Side-chain substitutions in a minibinder against adenosylcobinamide kinase

The target was adenosylcobinamide kinase from Pseudobutyrivibrio.

Target sequence: MVLVVGGSYQGKTDYASENFSNANCLNHLHLFIKERLEAGKIQQEILEEIRAIVTDGDWVIISDEIGNGVVPQQEFDRQWREVTGRILISLAKEATEVYKVVCGIAVKVK

Starting minibinder sequence: SLSDGYEELYYYFGDDEDLYFLARDVLEQLEVIKNDPERYRRLRENAIEVIREVADEEDQEIFFEILEEFEEELDN

The two are predicted to dock like this:
Amino acid sequence: MVLVVGGSYQGKTDYASENFSNANCLNHLHLFIKERLEAGKIQQEILEEIRAIVTDGDWVIISDEIGNGVVPQQEFDRQWREVTGRILISLAKEATEVYKVVCGIAVKVK
Amino acid sequence: SLSDGYEELYYYFGDDEDLYFLARDVLEQLEVIKNDPERYRRLRENAIEVIREVADEEDQEIFFEILEEFEEELDN
């Protein structure tokens, strides 16, 4: 699968739709992770669920990078940031290509 | 040094998570594509436009100053 990351509203979805239009899309992975953490799932369970979703066919995964910068005050937001970052690292190792999008410009990082 | 630009971003914008992340990502990506003049120009133009939309005038001036100093170090 291909992984597309960057900050909120940086043009990730447009980039993915223009360049990987024939792939299945798992968008907003950071929110997918947030929902599962709120339901009491742990990192490994969430990662295995993501892997199961993207097993068949060609996939692009799109996520915000929320693990950079100022530490959040709420304990859950810290957990969410940490788990999202760790899952993205795992997915980046599995991905054939990784892109980071900033202000509409994509750079291939893998 | 290029690290001075990243330190200044943290110093001025460290308490504004969205602005700090945006500004840092812009500098990092400009550094990565510094030898691709067309993508460099487009990213720089787009970044300036986004900063003008999301930052107040004071923060815009601070970011543009940091960007100019960062670009002087890139040329060295």
């Amino acid at each position: 699968m291909v992984l597309v990351v960057g900050g909120s509203y940086q043009g990730k979805t447009d980039y993915a739709s223009e360049n990987f239009s024939n792939a299945n899309c798992l968008n907003h992975l950071h929110l997918f992770i947030k929902e599962r953490l709120e339901a009491g799932k742990i990192q490994q369970e969430i990662l295995e669920e993501i892997r199961a979703i993207v097993t068949d066919g060609d996939w692009v995964i799109i996520s915000d990078e929320i693990g950079n910068g100022v530490v959040p005050q709420q304990e859950f937001d810290r957990q969410w940031r940490e788990v999202t970052g760790r899952i993205l690292i795992s997915l980046a190792k599995e991905a054939t290509e990784v892109y980071k999008v900033v202000c509409g410009i994509a750079v291939k990082v893998k | 040094s290029l690290s001075d630009g990243y330190e200044e971003l943290y110093y001025y914008f460290g308490d504004d998570e969205d602005l700090y992340f945006l500004a840092r990502d812009v500098l990092e990506q400009l550094e990565v594509i510094k030898n691709d003049p067309e993508r460099y120009r487009r990213l720089r133009e787009n970044a300036i436009e986004v900063i003008r939309e999301v930052a107040d005038e004071e923060d815009q001036e601070i970011f543009f100053e940091i960007l100019e100093e960062f670009e002087e170090e890139l040329d060295n």

All structures and binding outcomes described here were predicted by computation, and none was measured.

The first variant of the binder, Val50→Ala/Phe64→Glu, was predicted to bind better than the starting design. Val50, in helix 3, had rested against target Cys103, which the smaller alanine only grazed. Position 64, in helix 4, had no stable contact with the target before or after, so the contacts did not explain the gain. Both substitutions were carried forward.

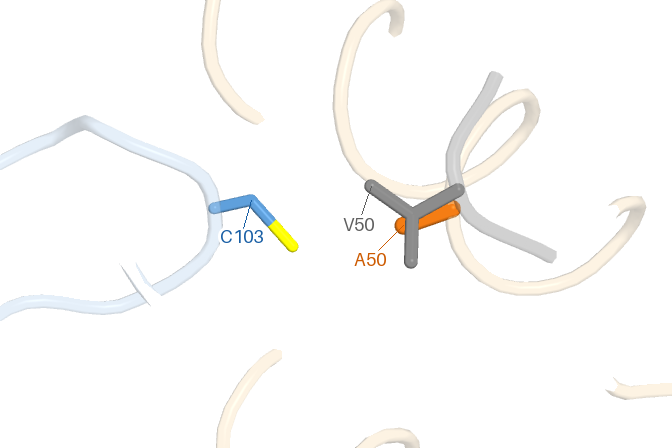
Binder Val50→Ala beside target Cys103, with the old side chain in gray, the new one in orange and the target in blue. In every panel, a dashed line is a polar contact in that particular model; the text goes by what most predictions agree on, which may be fewer bonds.

Asp25→Glu/Leu43→Met was predicted to bind far worse than the best design so far. Asp25, in helix 2, had formed a salt bridge with target Lys100 and touched target Val102, while Leu43, in helix 3, had lain against target Val102 and Ile105. The variant could not be placed reliably on the target. Since charge and hydrophobicity were conserved, side-chain length or shape probably mattered at one or both sites.

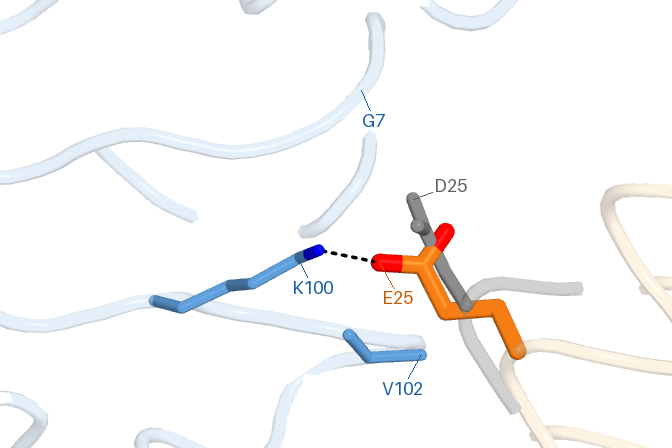
Binder Asp25→Glu with target Gly7, Lys100 and Val102.

With Glu17→Asn/Asn46→Lys, predicted binding was worse. In helix 2, the salt bridge from Glu17 to target Arg81 gave way to a faint contact with target Val70. In helix 3, Asn46 had nestled against target Cys103 and hydrogen-bonded to its backbone, whereas lysine scarcely met it. Either loss could have been responsible.

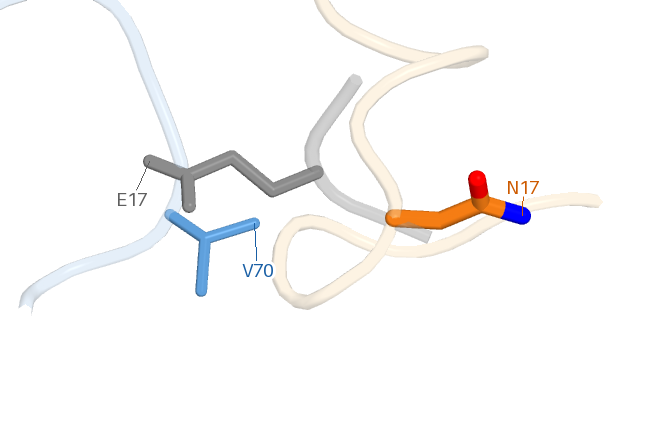
Binder Glu17→Asn near target Val70, with the old binder overlaid on the new pose.

Gln29→Leu/Asn46→Arg was also predicted to bind worse. Leu29, in helix 2, stayed against target Val102 and Val107, but lacked the amide that had hydrogen-bonded to the backbone of target Lys100 and Ile105. Arg46 touched target Cys103 and Ile105, with its backbone hydrogen bond shifted to target Gly104. The new contacts apparently did not compensate for those of the original amides.

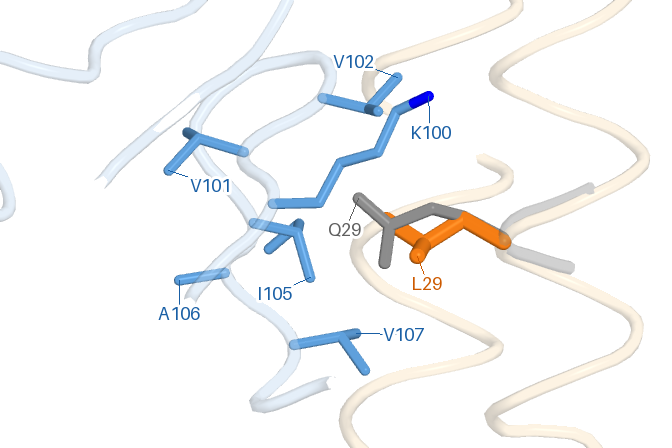
Binder Gln29→Leu with target Lys100, Val102, Ile105 and Val107.

For Asp25→Arg/Arg42→Trp, the prediction was far worse binding, and no dependable pose emerged. Arginine put a positive charge where Asp25 had paired with target Lys100, and tryptophan put a rigid ring where Arg42, in helix 3, had leaned on target Ile105. Repulsion and crowding were both plausible causes.

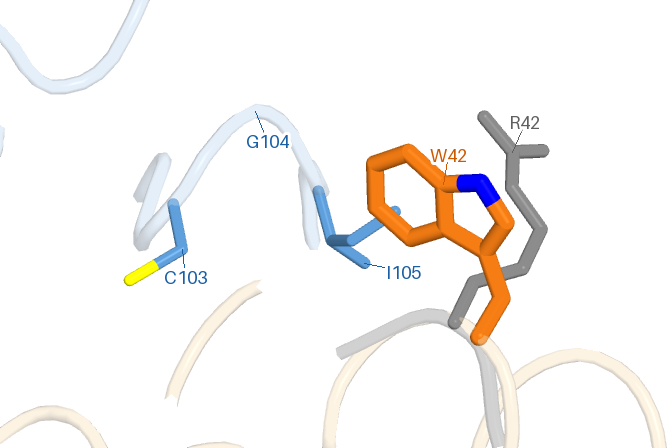
Binder Arg42→Trp, overlaid on the earlier pose, with target Cys103, Gly104 and Ile105.

Asp15→Glu/Glu17→Leu was predicted to bind about as well as the best design so far and was not kept. Loop position 15 had no lasting target contact in either form. Leu17 exchanged the salt bridge to target Arg81 for packing against target Gly69 and Val70, which suggested that this bridge was replaceable.

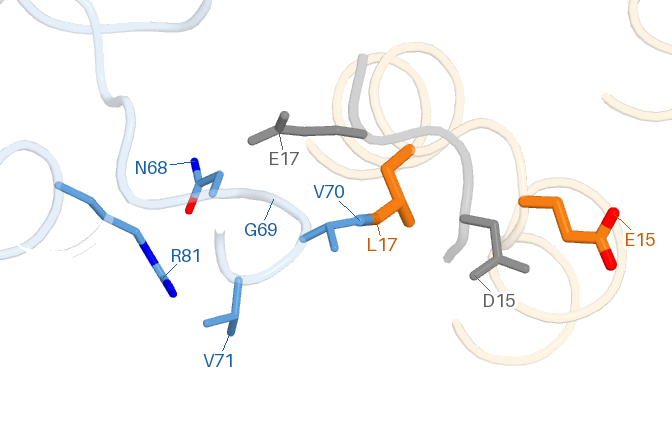
Binder Asp15→Glu/Glu17→Leu with target Gly69, Val70 and Arg81.

Leu43→Ala/Asn46→Leu made predicted binding much worse and left the binder's placement uncertain. Alanine was probably too short to cover target Val102 and Ile105, and a leucine side chain could not reproduce the hydrogen bond from Asn46 to the backbone of target Cys103.

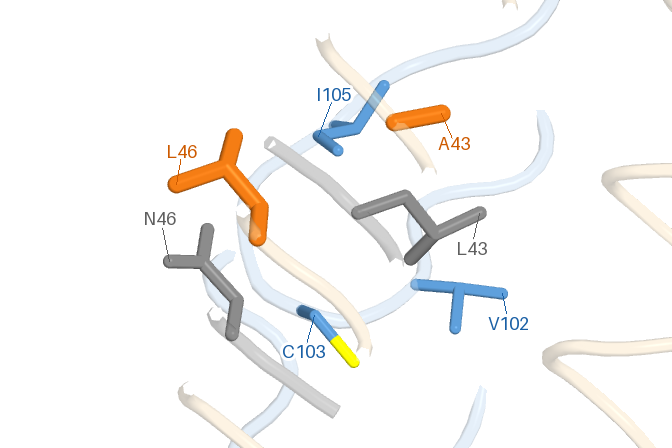
Binder Leu43→Ala/Asn46→Leu with target Val102, Cys103 and Ile105.

The variant Asn46→Val/Ala50→Lys was predicted to bind worse. Both new side chains lay against target Cys103, but the hydrogen bond to its backbone was gone. Packing around this target loop seemed a poor substitute for polar pairing, although the lysine may have carried its own cost.

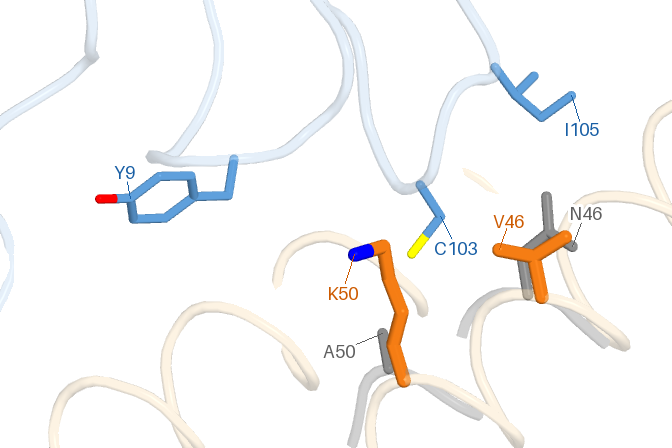
Binder Asn46→Val/Ala50→Lys with target Tyr9, Cys103 and Ile105.

Gln29→Arg/Asn46→Leu was predicted to bind far worse. No reliable complex was obtained, so the new contacts were unknown. Both original amides had hydrogen-bonded to the target backbone, and removing them together may have deprived helices 2 and 3 of their anchors.

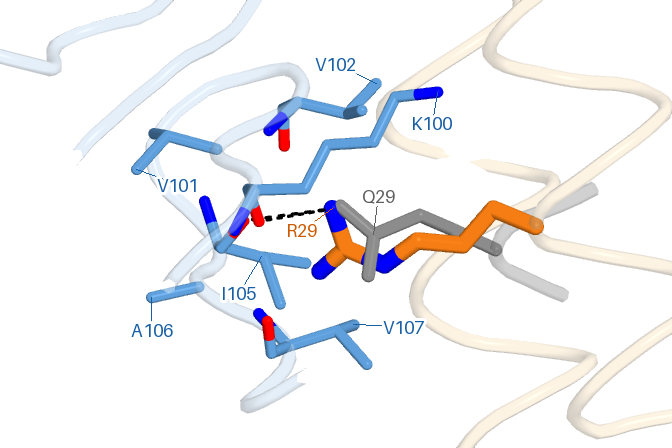
Binder Gln29→Arg with target Lys100, Val102, Ile105 and Val107.

With Ile33→Leu/Leu43→Ile, the design was predicted to bind much worse, and its pose was unresolved. Ile33, in helix 2, had only brushed target Val107, whereas Leu43 had sat against target Val102 and Ile105. Isoleucine branches closer to the backbone than leucine and may have fitted that patch poorly, though the two changes were not separated.

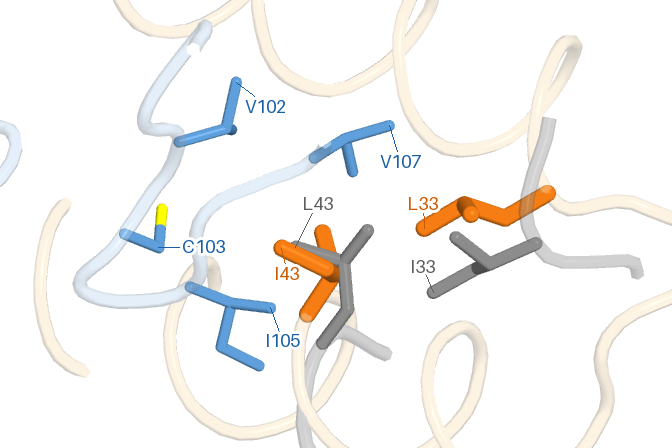
Binder Ile33→Leu/Leu43→Ile with target Val102, Ile105 and Val107.

Phe21→Tyr/Asp25→Ala gave worse predicted binding. Phe21, in helix 2, had contacted target Asn68 and Val70; tyrosine lay against target Asn68 and Gly69 and hydrogen-bonded to their backbone. Ala25 still touched target Val102 but could not pair with target Lys100, a loss that may have outweighed the new bonds.

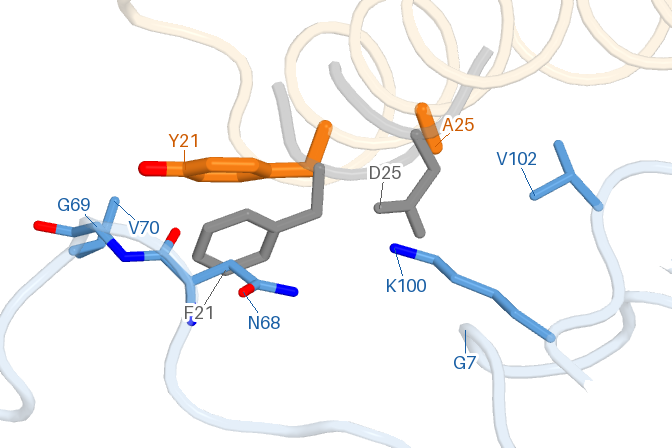
Binder Phe21→Tyr/Asp25→Ala with target Asn68, Gly69, Lys100 and Val102.

Asp25→Leu/Arg42→Met was predicted to bind far worse, with no trustworthy pose. Leucine removed a negative charge that had sat close to target Glu65, but also the partner of target Lys100. Methionine replaced the arginine beside target Ile105. Any relief of repulsion was apparently too small to offset the losses.

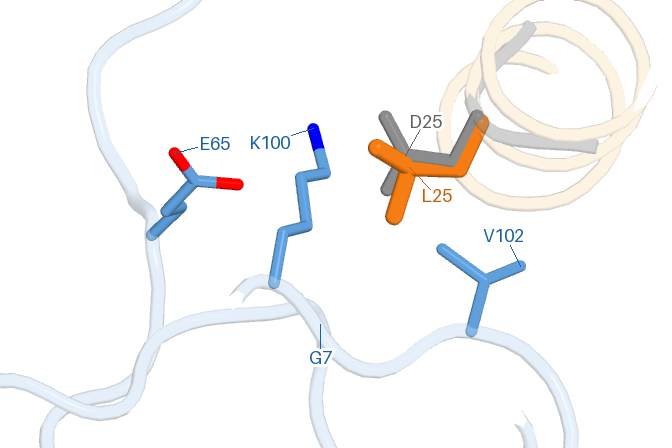
Binder Asp25→Leu, overlaid on the earlier pose, with target Glu65, Lys100 and Val102.

For Leu22→Phe/Asp25→Asn, binding was predicted to be worse. Leu22, in helix 2, had made glancing contact with target Gln10 and Cys103, and phenylalanine met the cysteine more fully. Asn25 remained against target Val102, but held target Lys100 by a hydrogen bond in place of the salt bridge. Because asparagine closely matches aspartate in shape, this suggested a role for the charge, unless the larger ring at binder position 22 was responsible.

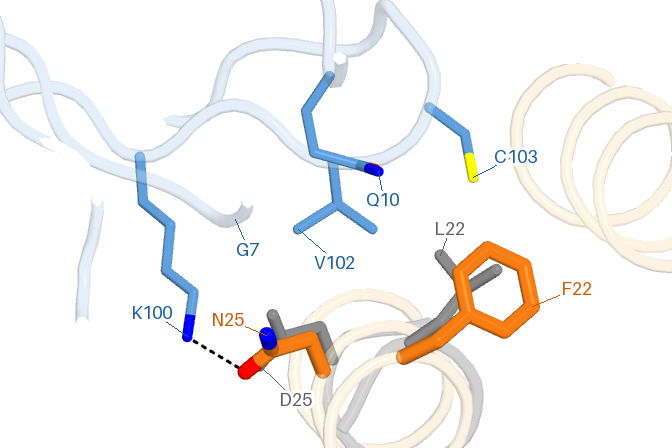
Binder Leu22→Phe/Asp25→Asn with target Gln10, Lys100, Val102 and Cys103.

Arg24→Lys/Ala47→Met was predicted to bind much worse and could not be positioned with confidence. Arg24, in helix 2, had just reached target Asn68, and Ala47, in helix 3, had just reached target Cys103. Such light contacts offered little explanation, although there may have been no room for methionine.

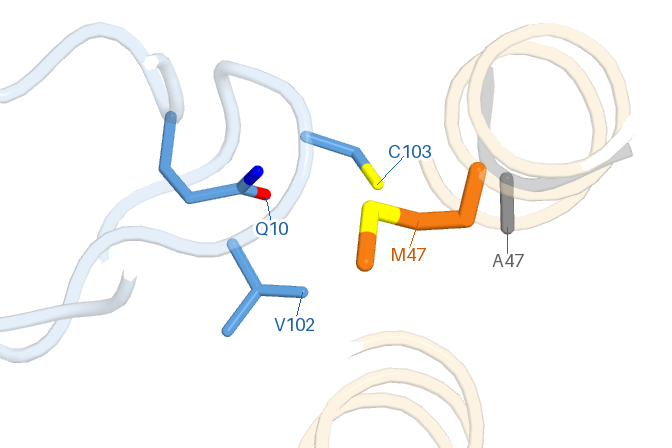
Binder Ala47→Met, overlaid on the earlier pose, with target Gln10, Val102 and Cys103.

With Arg39→Gln/Leu43→Phe, predicted binding was again far worse, and the arrangement of the complex was uncertain. Arg39, in helix 3, had hydrogen-bonded to the backbone of target Ala106. The shorter glutamine may have fallen short of it, and phenylalanine may have been too bulky for the place of Leu43 against target Val102 and Ile105.

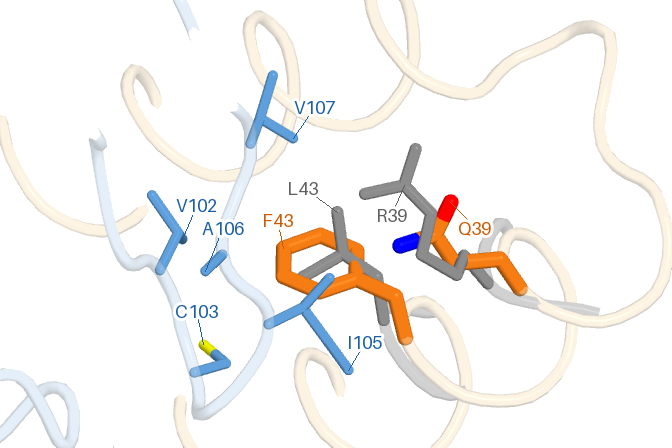
Binder Arg39→Gln/Leu43→Phe, overlaid on the earlier pose, with target Val102, Ile105 and Ala106.

Tyr12→Glu/Phe21→Asn was predicted to bind better. Position 12, in helix 1, made no persistent target contact with either side chain. Asn21 gave up the packing of phenylalanine against target Asn68 and Val70, and only skimmed target Gly67 and Asn68. The ring thus appeared dispensable, but the contacts did not account for the improvement. This variant became the best design so far.

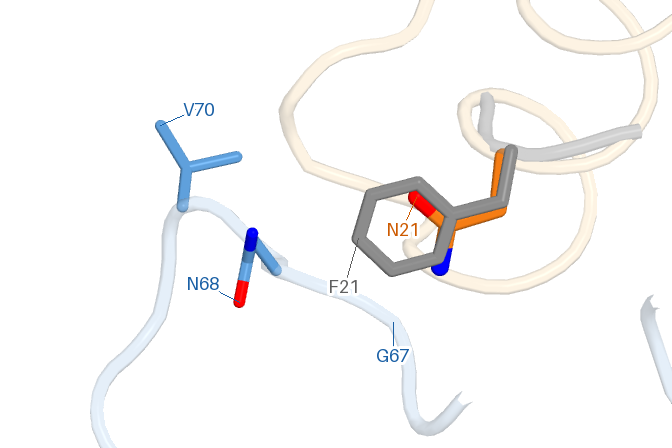
Binder Phe21→Asn with target Gly67, Asn68 and Val70.

On that background, Ile33→Leu/Ala50→Gln was predicted to bind better still. Leu33 settled against target Val107, which isoleucine had hardly reached. Gln50 lay against target Cys103 and hydrogen-bonded to target Gln10, although binder Glu17 lost a hydrogen bond to the backbone of target Gly69. Either substitution could have supplied the gain, and both were kept. The result also pointed to Leu43→Ile as the likelier cause of the earlier setback involving Leu33.

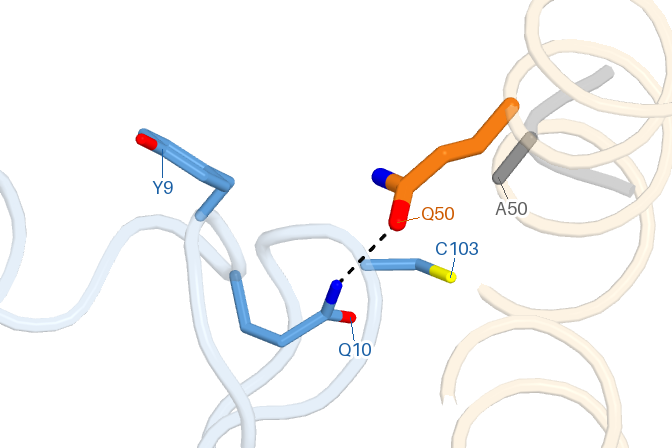
Binder Ala50→Gln with target Tyr9, Gln10 and Cys103.

Tyr20→His/Leu33→Asp was predicted to bind far worse than the new best design, and yielded no convincing pose. Tyr20, in helix 2, had no consistent target contact by this stage. The more probable cause was the aspartate, whose charge would be costly to bury against the nonpolar target Val107.

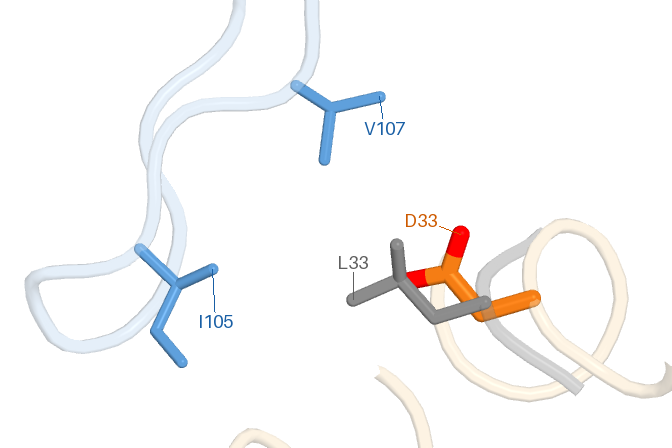
Binder Leu33→Asp with target Ile105 and Val107.

Glu28→Trp/Gln50→Asn led to worse predicted binding. Trp28, in helix 2, lay against target Lys100 and Val109, where glutamate had only grazed the lysine. The shorter Asn50 still touched target Cys103 but lost the hydrogen bond to target Gln10, and binder Gln29 lost its bond to the backbone of target Ile105. The added packing apparently did not repay these losses.

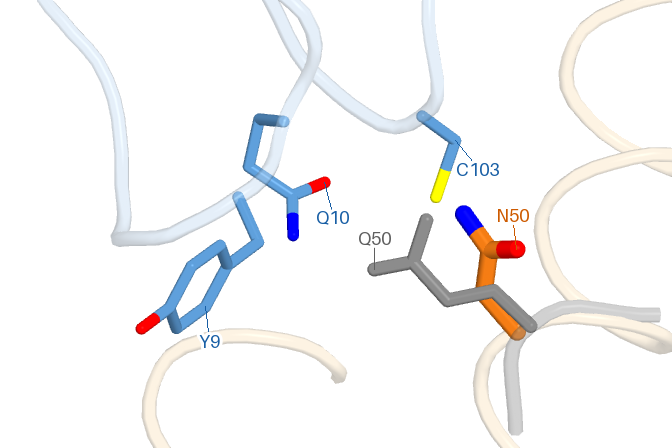
Binder Gln50→Asn with target Tyr9, Gln10 and Cys103.

The best design overall carried Tyr12→Glu/Phe21→Asn/Ile33→Leu/Val50→Gln/Phe64→Glu. It was predicted to bind far better than the starting design, and its interface was modelled with confidence.

Final minibinder sequence: SLSDGYEELYYEFGDDEDLYNLARDVLEQLEVLKNDPERYRRLRENAIEQIREVADEEDQEIFEEILEEFEEELDN

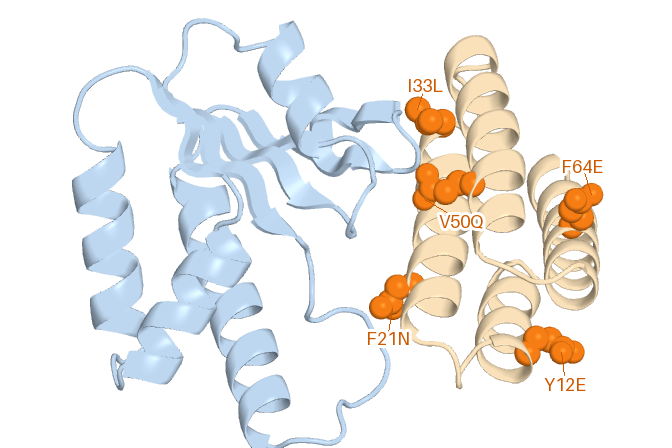
The whole final complex, with the target in pale blue, the binder in pale orange and side chains that differ from the start as orange spheres.

The predictions favored a binder whose helices 2 and 3 covered the target's strands and connecting loop from Lys100 to Val107. Because substitutions came in pairs, the preferences at single positions remained inferences. The nonpolar patch of target Val102, Ile105 and Val107 was best served by leucines at binder positions 33 and 43, with binder Arg39 and Arg42 lying against target Ile105. Around it, the favored side chains were polar and of suitable reach: binder Gln29, Arg39 and Asn46 hydrogen-bonded to the backbone of target Ile105, Ala106 and Cys103, respectively, and binder Gln50 reached target Gln10. A short acid at binder position 25 was preferred for pairing with target Lys100, despite the nearby target Glu65. The salt bridge from binder Glu17 to target Arg81 appeared replaceable, and binder position 21 needed no aromatic ring.

On the binder, the predictions argued against reshaping Leu43, lengthening or neutralizing Asp25, giving up the amides of Gln29 and Asn46, and placing an acid at position 33 or bulk at position 47. They favored added packing where it left the central hydrogen bonds and the salt bridge to target Lys100 intact.